Biochemist: The target is a DUF305 domain-containing protein from Spirosomataceae.

Target sequence: MMKMTFKILTMTILTGLATACSDDNENKIQVQPHDQNQMMAIMHDMMDDMSDMKMTQDPDIDYAMMMKMHHTGAIEMAKLELTSGTDNEMKTMAQSIIDGQNKEIEQMDAFLAKNTPATMNMEFHMQMMEGMERMGKQADLQIINGNTDQDFATLMIGHPQSATEMAQMQVKARR

Starting minibinder: MSKKKSDVSIRFAVMQDNTLFIIETDAEDPEELKEDAKKFLEELKKKYPPEKYKKIAKQVKLLFEEAIKKLKEYLNQ

Here is the predicted structure of the unmutated complex.
Amino acid sequence: MMKMTFKILTMTILTGLATACSDDNENKIQVQPHDQNQMMAIMHDMMDDMSDMKMTQDPDIDYAMMMKMHHTGAIEMAKLELTSGTDNEMKTMAQSIIDGQNKEIEQMDAFLAKNTPATMNMEFHMQMMEGMERMGKQADLQIINGNTDQDFATLMIGHPQSATEMAQMQVKARR
Amino acid sequence: MSKKKSDVSIRFAVMQDNTLFIIETDAEDPEELKEDAKKFLEELKKKYPPEKYKKIAKQVKLLFEEAIKKLKEYLNQ
Repeated sequence: MMKMTFKILTMTILTGLATACSDDNENKIQVQPHDQNQMMAIMHDMMDDMSDMKMTQDPDIDYAMMMKMHHTGAIEMAKLELTSGTDNEMKTMAQSIIDGQNKEIEQMDAFLAKNTPATMNMEFHMQMMEGMERMGKQADLQIINGNTDQDFATLMIGHPQSATEMAQMQVKARR
Repeated sequence: MSKKKSDVSIRFAVMQDNTLFIIETDAEDPEELKEDAKKFLEELKKKYPPEKYKKIAKQVKLLFEEAIKKLKEYLNQ
């Protein structure tokens, strides 16, 4: 195998129980426009909320508020997986995201309750705005098909900013 | 080259025979993406019997074609 200096090309394989499943059904890959997809609707609503956030320019306050909104969106997507998904491994992962992200929201709420804006850092503020723009462009590049389990996997597994549990699962969960 | 390095990537998932494939590429132009697709399909062909390869490859090819479209749209922004 040649060592190459190229970018990320990865294949992650999750194998479930193979005994009972019919596999005769052609997986109906249908690229779905983002404006017709429930997971993307949640993501777009989250991004609108973050974009509308009243920034204080205190980097610690603004980061905590933004991450809380991000976690809320991730929890909503995970709840949609629990409600509409059919894959048990994805549902287990979704529950783990809900539990972990709620705990992080509690930590951010505790921080926000004890702290008020005290510092103004315009450079960090601008960097954060640029990061949100990149997040939006990254979301627009994802290929969504309307299958709840697959769309959840595409958006949540391995996303560096989605969830601590998801990042850990990216590295190890697919063994 | 003036291309942005690894700021974005294209991801998609394929489920076939109780196996979930998550594919991610950070190719920076359409020709690199076509080469990534070729390499992925060659590795897939080595890994699976012909009948299973054919099923998976059909879906993967369609998704790489969509990824090429998205990359071209991104580069035109």

Structural biologist: All structures and binding effects here are computed, so they are plausible estimates rather than measurements.

Biochemist: Round 1 changes the binder's E to L at position 24, T to V at 25 and K to H at 70. E24 grazes target I8, T25 has no steady partner, and K70 contacts target D140, L141 and I143. Does this hurt binding?

Structural biologist: Yes, predicted binding falls. No reliable pose emerges, so the cause is unclear.

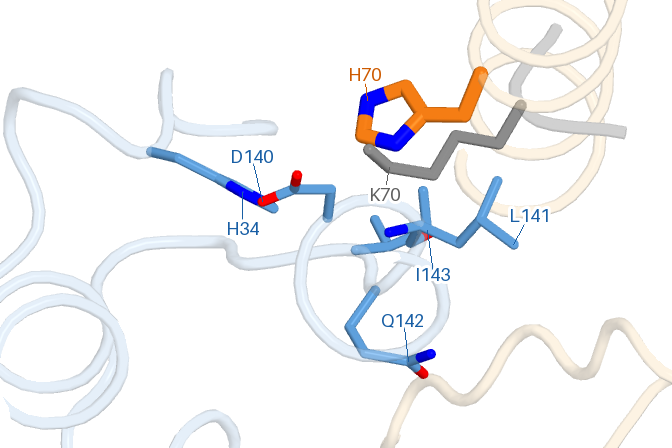
K to H at 70 near target D140, L141 and I143, with the old side chain gray, the new orange and the target blue. Throughout, dashed lines are the polar contacts of just the one model drawn; the text follows the consensus of the predictions, so the two can differ.

Biochemist: Round 2 makes V to P at 8, a loop residue against target L141, with E to D at 24 and K to L at 70. Should binding hold, rise or fall?

Structural biologist: It is expected to fall, again without a dependable pose. Both rounds remove K70's hydrogen bond to target D140's backbone, but neither isolates it.

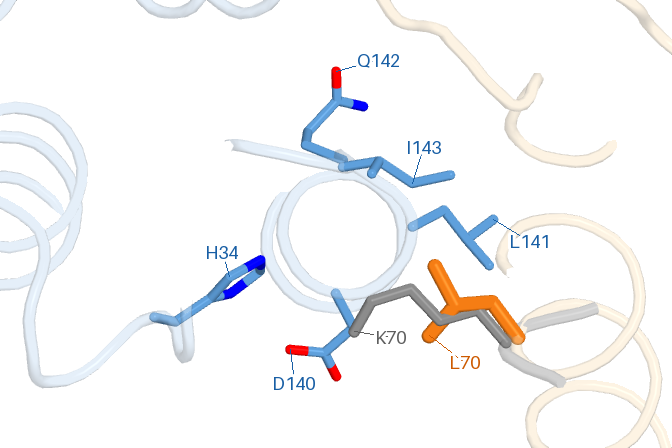
K to L at 70 near target D140, L141 and I143.

Biochemist: Imagine S to K at 2, F to I at 21 and F to V at 40. S2 lacks steady contacts, F21 in strand 2 meets target M11, and F40 in helix 1 brushes target L9. How does affinity compare?

Structural biologist: Predicted affinity is far higher, making this the current lead. The pose shifts: I21 meets target T10, V40 meets target F6 and I8, and new backbone hydrogen bonds form. Smaller side chains may let the target's strand lie alongside, though no single replacement can be credited.

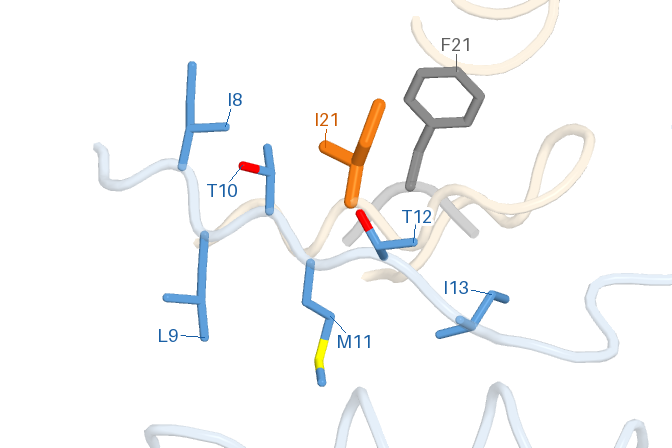
F to I at 21 near target T10 and M11.

Biochemist: Do L to V at 20, K to H at 47 and Y to W at 74 hurt? They respectively contact target M11, I13, M90 and A153; T10; and K137 and L141.

Structural biologist: Yes, severely, in the prediction. The pose moves, V20 packs only against target M90, H47 loses the hydrogen bond to target T10, and W74 keeps its partners. Thinner packing may contribute.

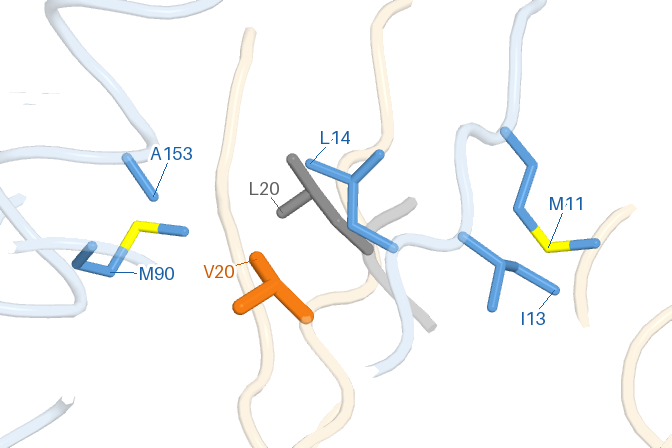
L to V at 20 near target M11, I13 and M90.

Biochemist: What is expected from S to H at 9 with M to A at 15? Loop residue S9 touches target Q138 and Q142; M15 in strand 1 touches target I13, D149 and Q150.

Structural biologist: A large predicted loss. H9 turns toward target I8 and A15 retains only target Q150. The shifted strand pairing may be responsible.

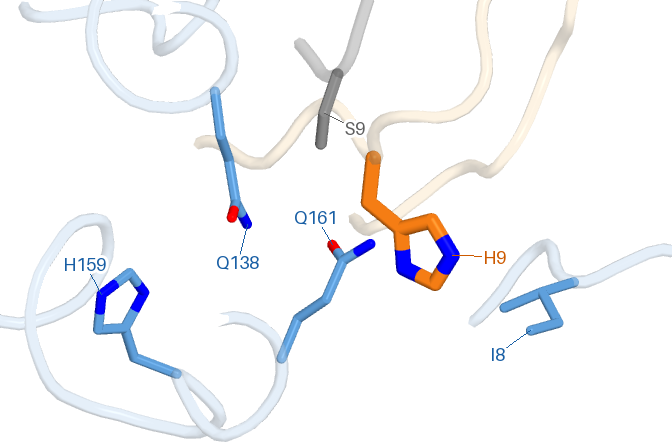
S to H at 9 near target I8 and Q138.

Biochemist: Suppose K to N at 3, which has no steady partner, and R to Q at 11, which grips target Q142, I143, A153, T154 and I157 through H159. How does affinity compare?

Structural biologist: Modelled affinity is far lower. Q11 keeps only target G158 and H159. Arginine's long reach and multiple donors probably suit this cluster of backbone carbonyls.

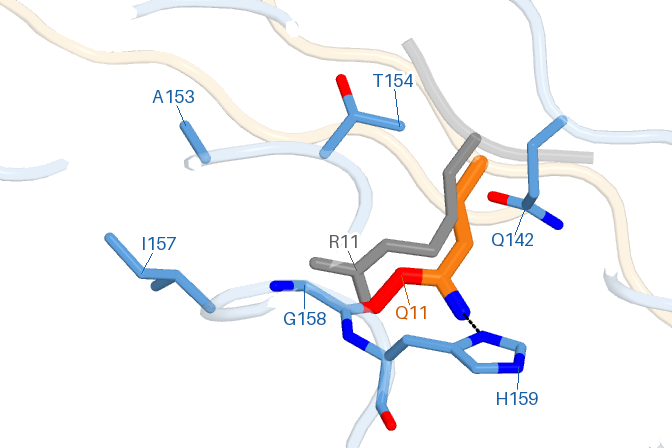
R to Q at 11 near target T154, I157, G158 and H159.

Biochemist: Does E to G at 24 alone hurt? E24, in strand 2, now pairs with target K7's backbone.

Structural biologist: No, it is predicted to help, and becomes the current lead. G24 pairs with target T10, and the binder's N18 with target G16 and L17. Removing the side chain plausibly makes room for this new strand register.

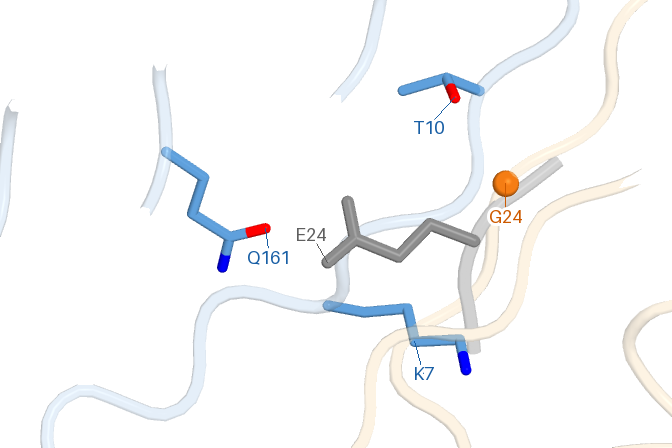
E to G at 24 near target K7 and T10.

Biochemist: And S to H at 9 alone, where serine still meets target Q138 and Q142?

Structural biologist: It is likely to lose binding. H9 adds target H159, while the binder's D7 loses its salt bridge to target R134, but the contacts offer no firm explanation.

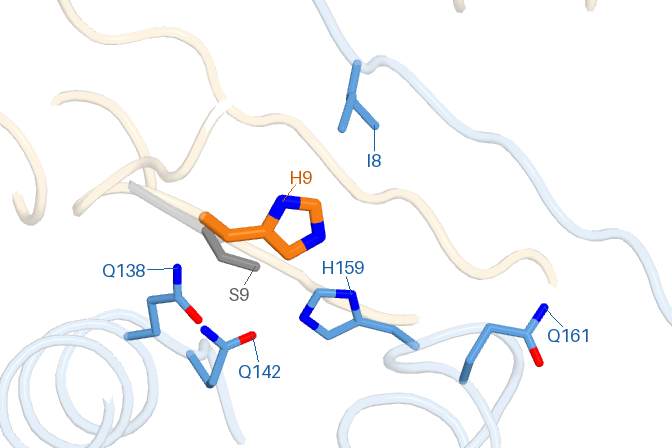
S to H at 9 near target Q138, Q142 and H159.

Biochemist: Picture K to D at 3, Q to R at 16 and L to F at 20. K3 grazes target T5, Q16 lacks steady partners, and L20 sits against target L14, L17 and Q150. How does that compare?

Structural biologist: Computed affinity drops sharply, although R16 forms a salt bridge with target E26 and F20 adds target M90 and A153. The binder's N18 loses contacts, so the ring may crowd its neighbors.

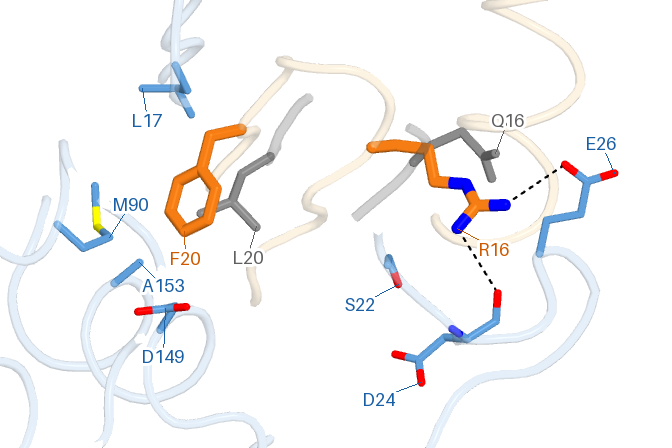
L to F at 20 and Q to R at 16 near target L17, E26 and M90.

Biochemist: Does L to E at 20, in that same pocket, hurt?

Structural biologist: Yes, predicted binding falls steeply and no trustworthy pose remains. A carboxylate is probably costly to bury among leucines.

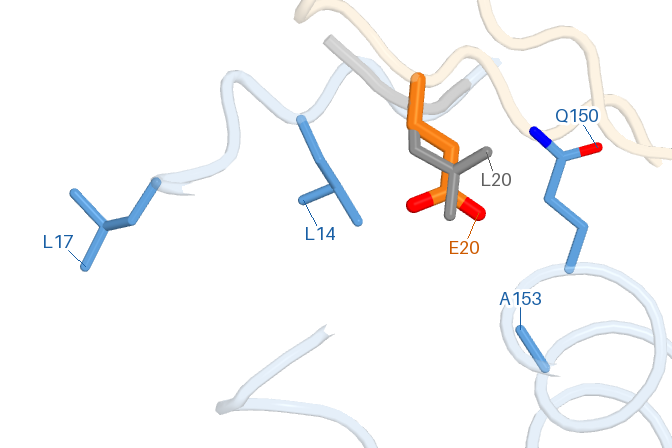
L to E at 20 near target L14, L17 and Q150.

Biochemist: What about M to L at 15 and I to V at 22? M15 touches target L17 and Q150; I22 touches target A153 and I157 and pairs with T12.

Structural biologist: Binding is expected to weaken. L15 loses target L17 and V22 loses target I157, perhaps leaving a hydrophobic gap.

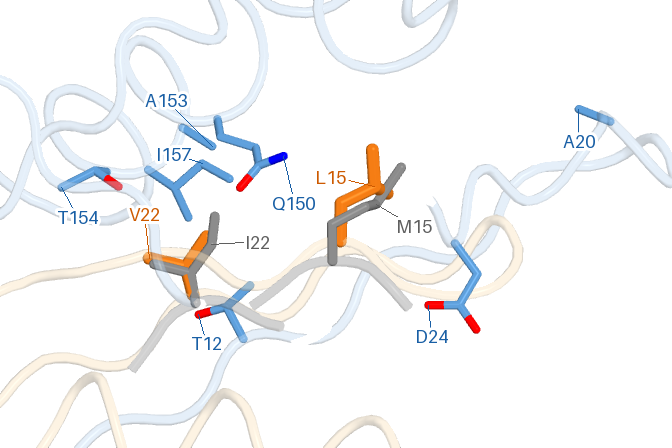
I to V at 22 and M to L at 15 near target Q150, A153 and I157.

Biochemist: Imagine K to L at 3, by target T5, and L to V at 63, in helix 2 against target I29. How does affinity compare?

Structural biologist: It is predicted to be much lower. L3 has no steady partner, while V63 keeps target I29 and adds I143. The contacts explain little, though valine is a poorer helix former.

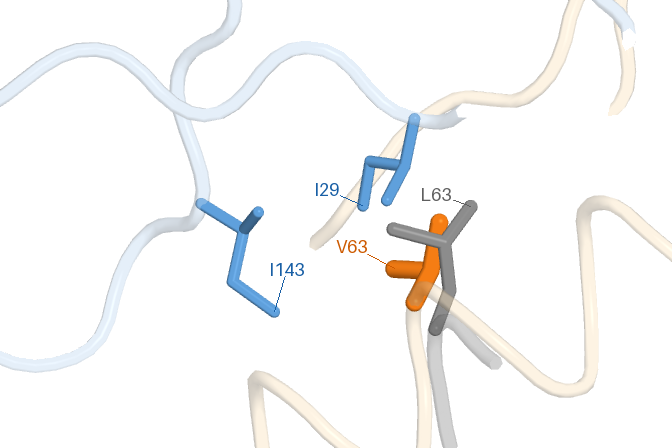
L to V at 63 near target I29 and I143.

Biochemist: Does T to Y at 25 hurt? T25, in strand 2, lightly touches target K7, I8 and L9.

Structural biologist: Yes, heavily, by prediction, and the pose becomes uncertain. The large ring may obstruct strand pairing.

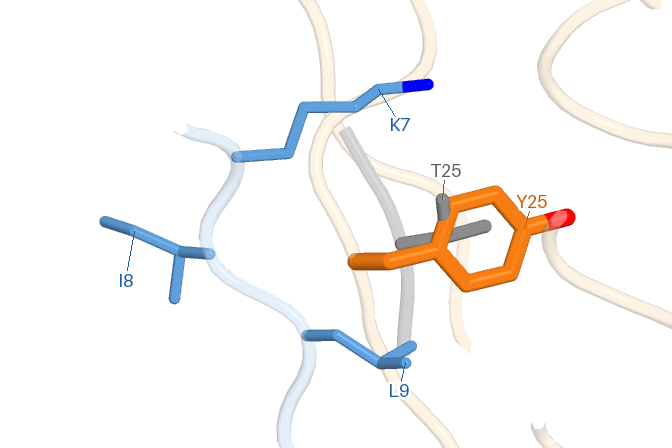
T to Y at 25 near target K7, I8 and L9.

Biochemist: Would L to M at 63, beside target I29, keep, gain or lose binding?

Structural biologist: A large loss is expected. M63 trades target I29 for I143. Taken with the valine variant, this suggests leucine's shape matters beyond hydrophobicity.

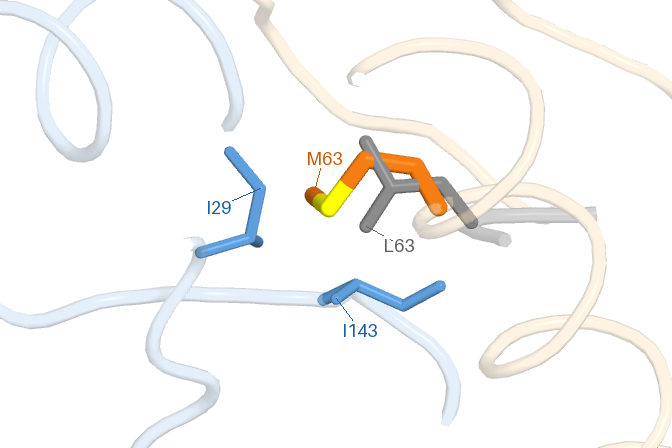
L to M at 63 near target I29 and I143.

Biochemist: Consider A to S at 13 and M to A at 15. In strand 1, A13 skims target Q150 and T154, and M15 meets target L17 and Q150. How does affinity compare?

Structural biologist: Predicted affinity is higher, and this becomes the current lead. S13 hydrogen-bonds to target Q150 and T154, and A15 meets target T19. A small hydroxyl seems suited to those polar partners, though neither replacement is isolated.

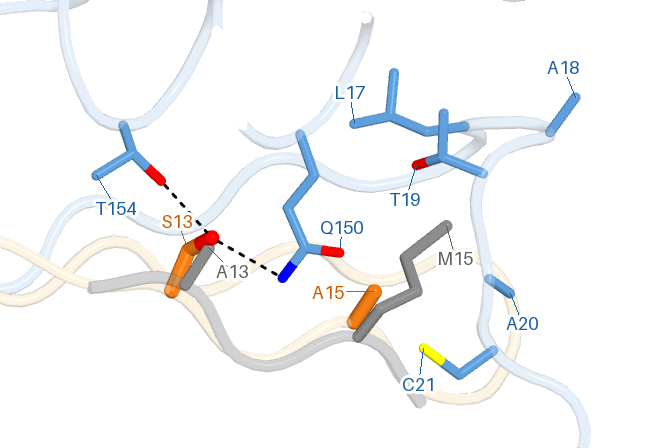
M to A at 15 and A to S at 13 near target T19, Q150 and T154.

Biochemist: Does S to H at 9 hurt here, where serine contacts target Q138 and Q142 and hydrogen-bonds to H159?

Structural biologist: No, modelled binding is essentially unchanged, and the current lead stays. The bond to target H159 and the binder's D7 salt bridge vanish, but its V8 and I10 regain packing, possibly compensating. This replacement's effect appears to depend on context.

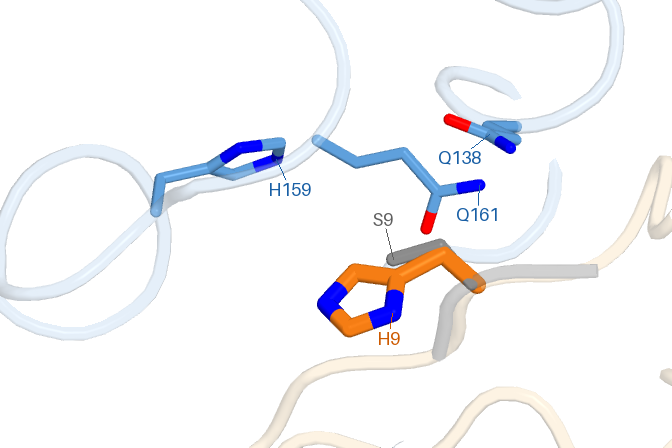
S to H at 9 near target Q138 and H159.

Biochemist: What is expected for K to N at 3 alone? K3 just brushes target M4 and T5.

Structural biologist: It likely keeps its binding, without displacing the current lead. N3 has no steady partner. That points to R11's replacement as the culprit in round 6, albeit in another background.

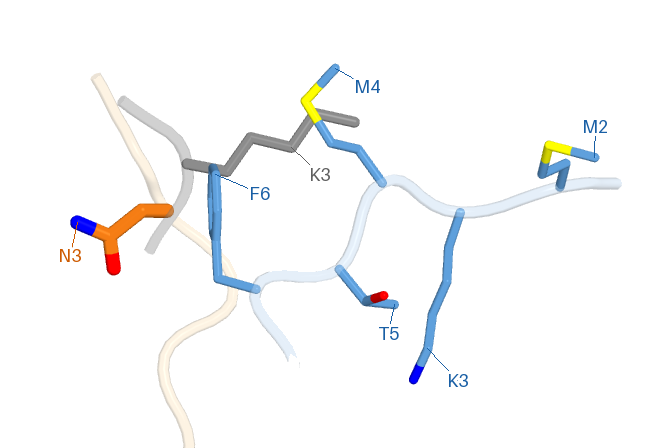
K to N at 3 near target M4 and T5.

Biochemist: Imagine N to T at 18, G to Q at 24 and E to S at 66. N18 pairs with target G16 and L17, G24 with target T10, and E66 rests on target V31 and I143. How does that compare?

Structural biologist: Predicted affinity is far lower. The pose shifts, T18 and Q24 lose their backbone pairing, and S66 makes only glancing contact. Disrupted strand pairing is a plausible cause.

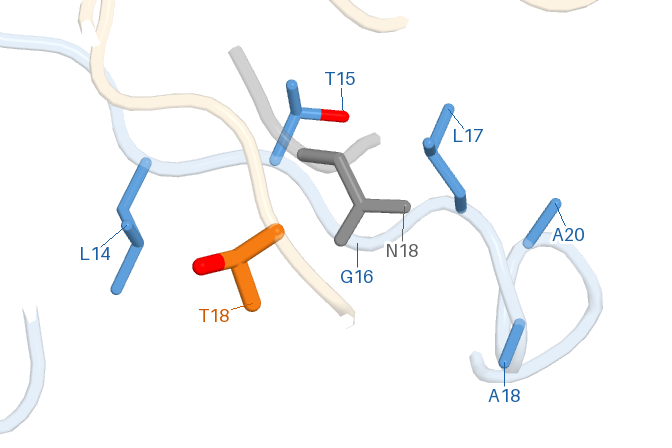
N to T at 18 near target G16 and L17.

Biochemist: Which design is best overall?

Structural biologist: The round 15 design, carrying K2, S13, A15, I21, G24 and V40. Its modelled interface is confident and its predicted binding far exceeds the start's.

Final sequence: MKKKKSDVSIRFSVAQDNTLIIIGTDAEDPEELKEDAKKVLEELKKKYPPEKYKKIAKQVKLLFEEAIKKLKEYLNQ

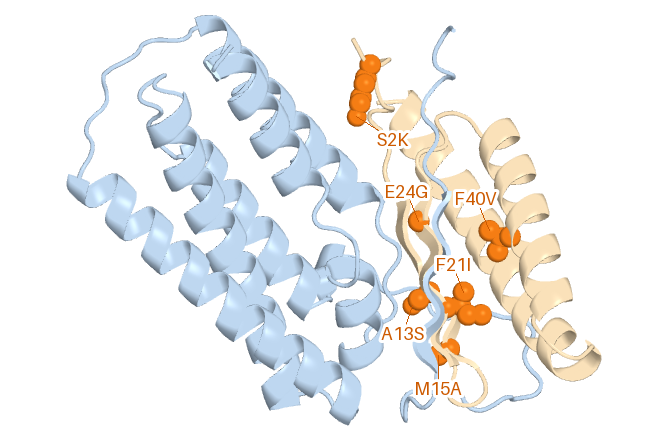
The final complex, with the target pale blue, the binder pale orange and changed side chains as orange spheres.

Biochemist: So what does this target want?

Structural biologist: The predictions favor a binder whose second strand and adjoining loops pair with target I8 through L17. On the binder, that means N18, leucine at 20, isoleucines at 21 and 22, glycine at 24 and valine at 40. They also favor R11 reaching target backbone carbonyls, S13 with A15 beside it, and L63 against target I29. Position 3 tolerates asparagine. The predictions discourage an acid at 20, a bulky ring at 25, shortening R11 and reshaping L63.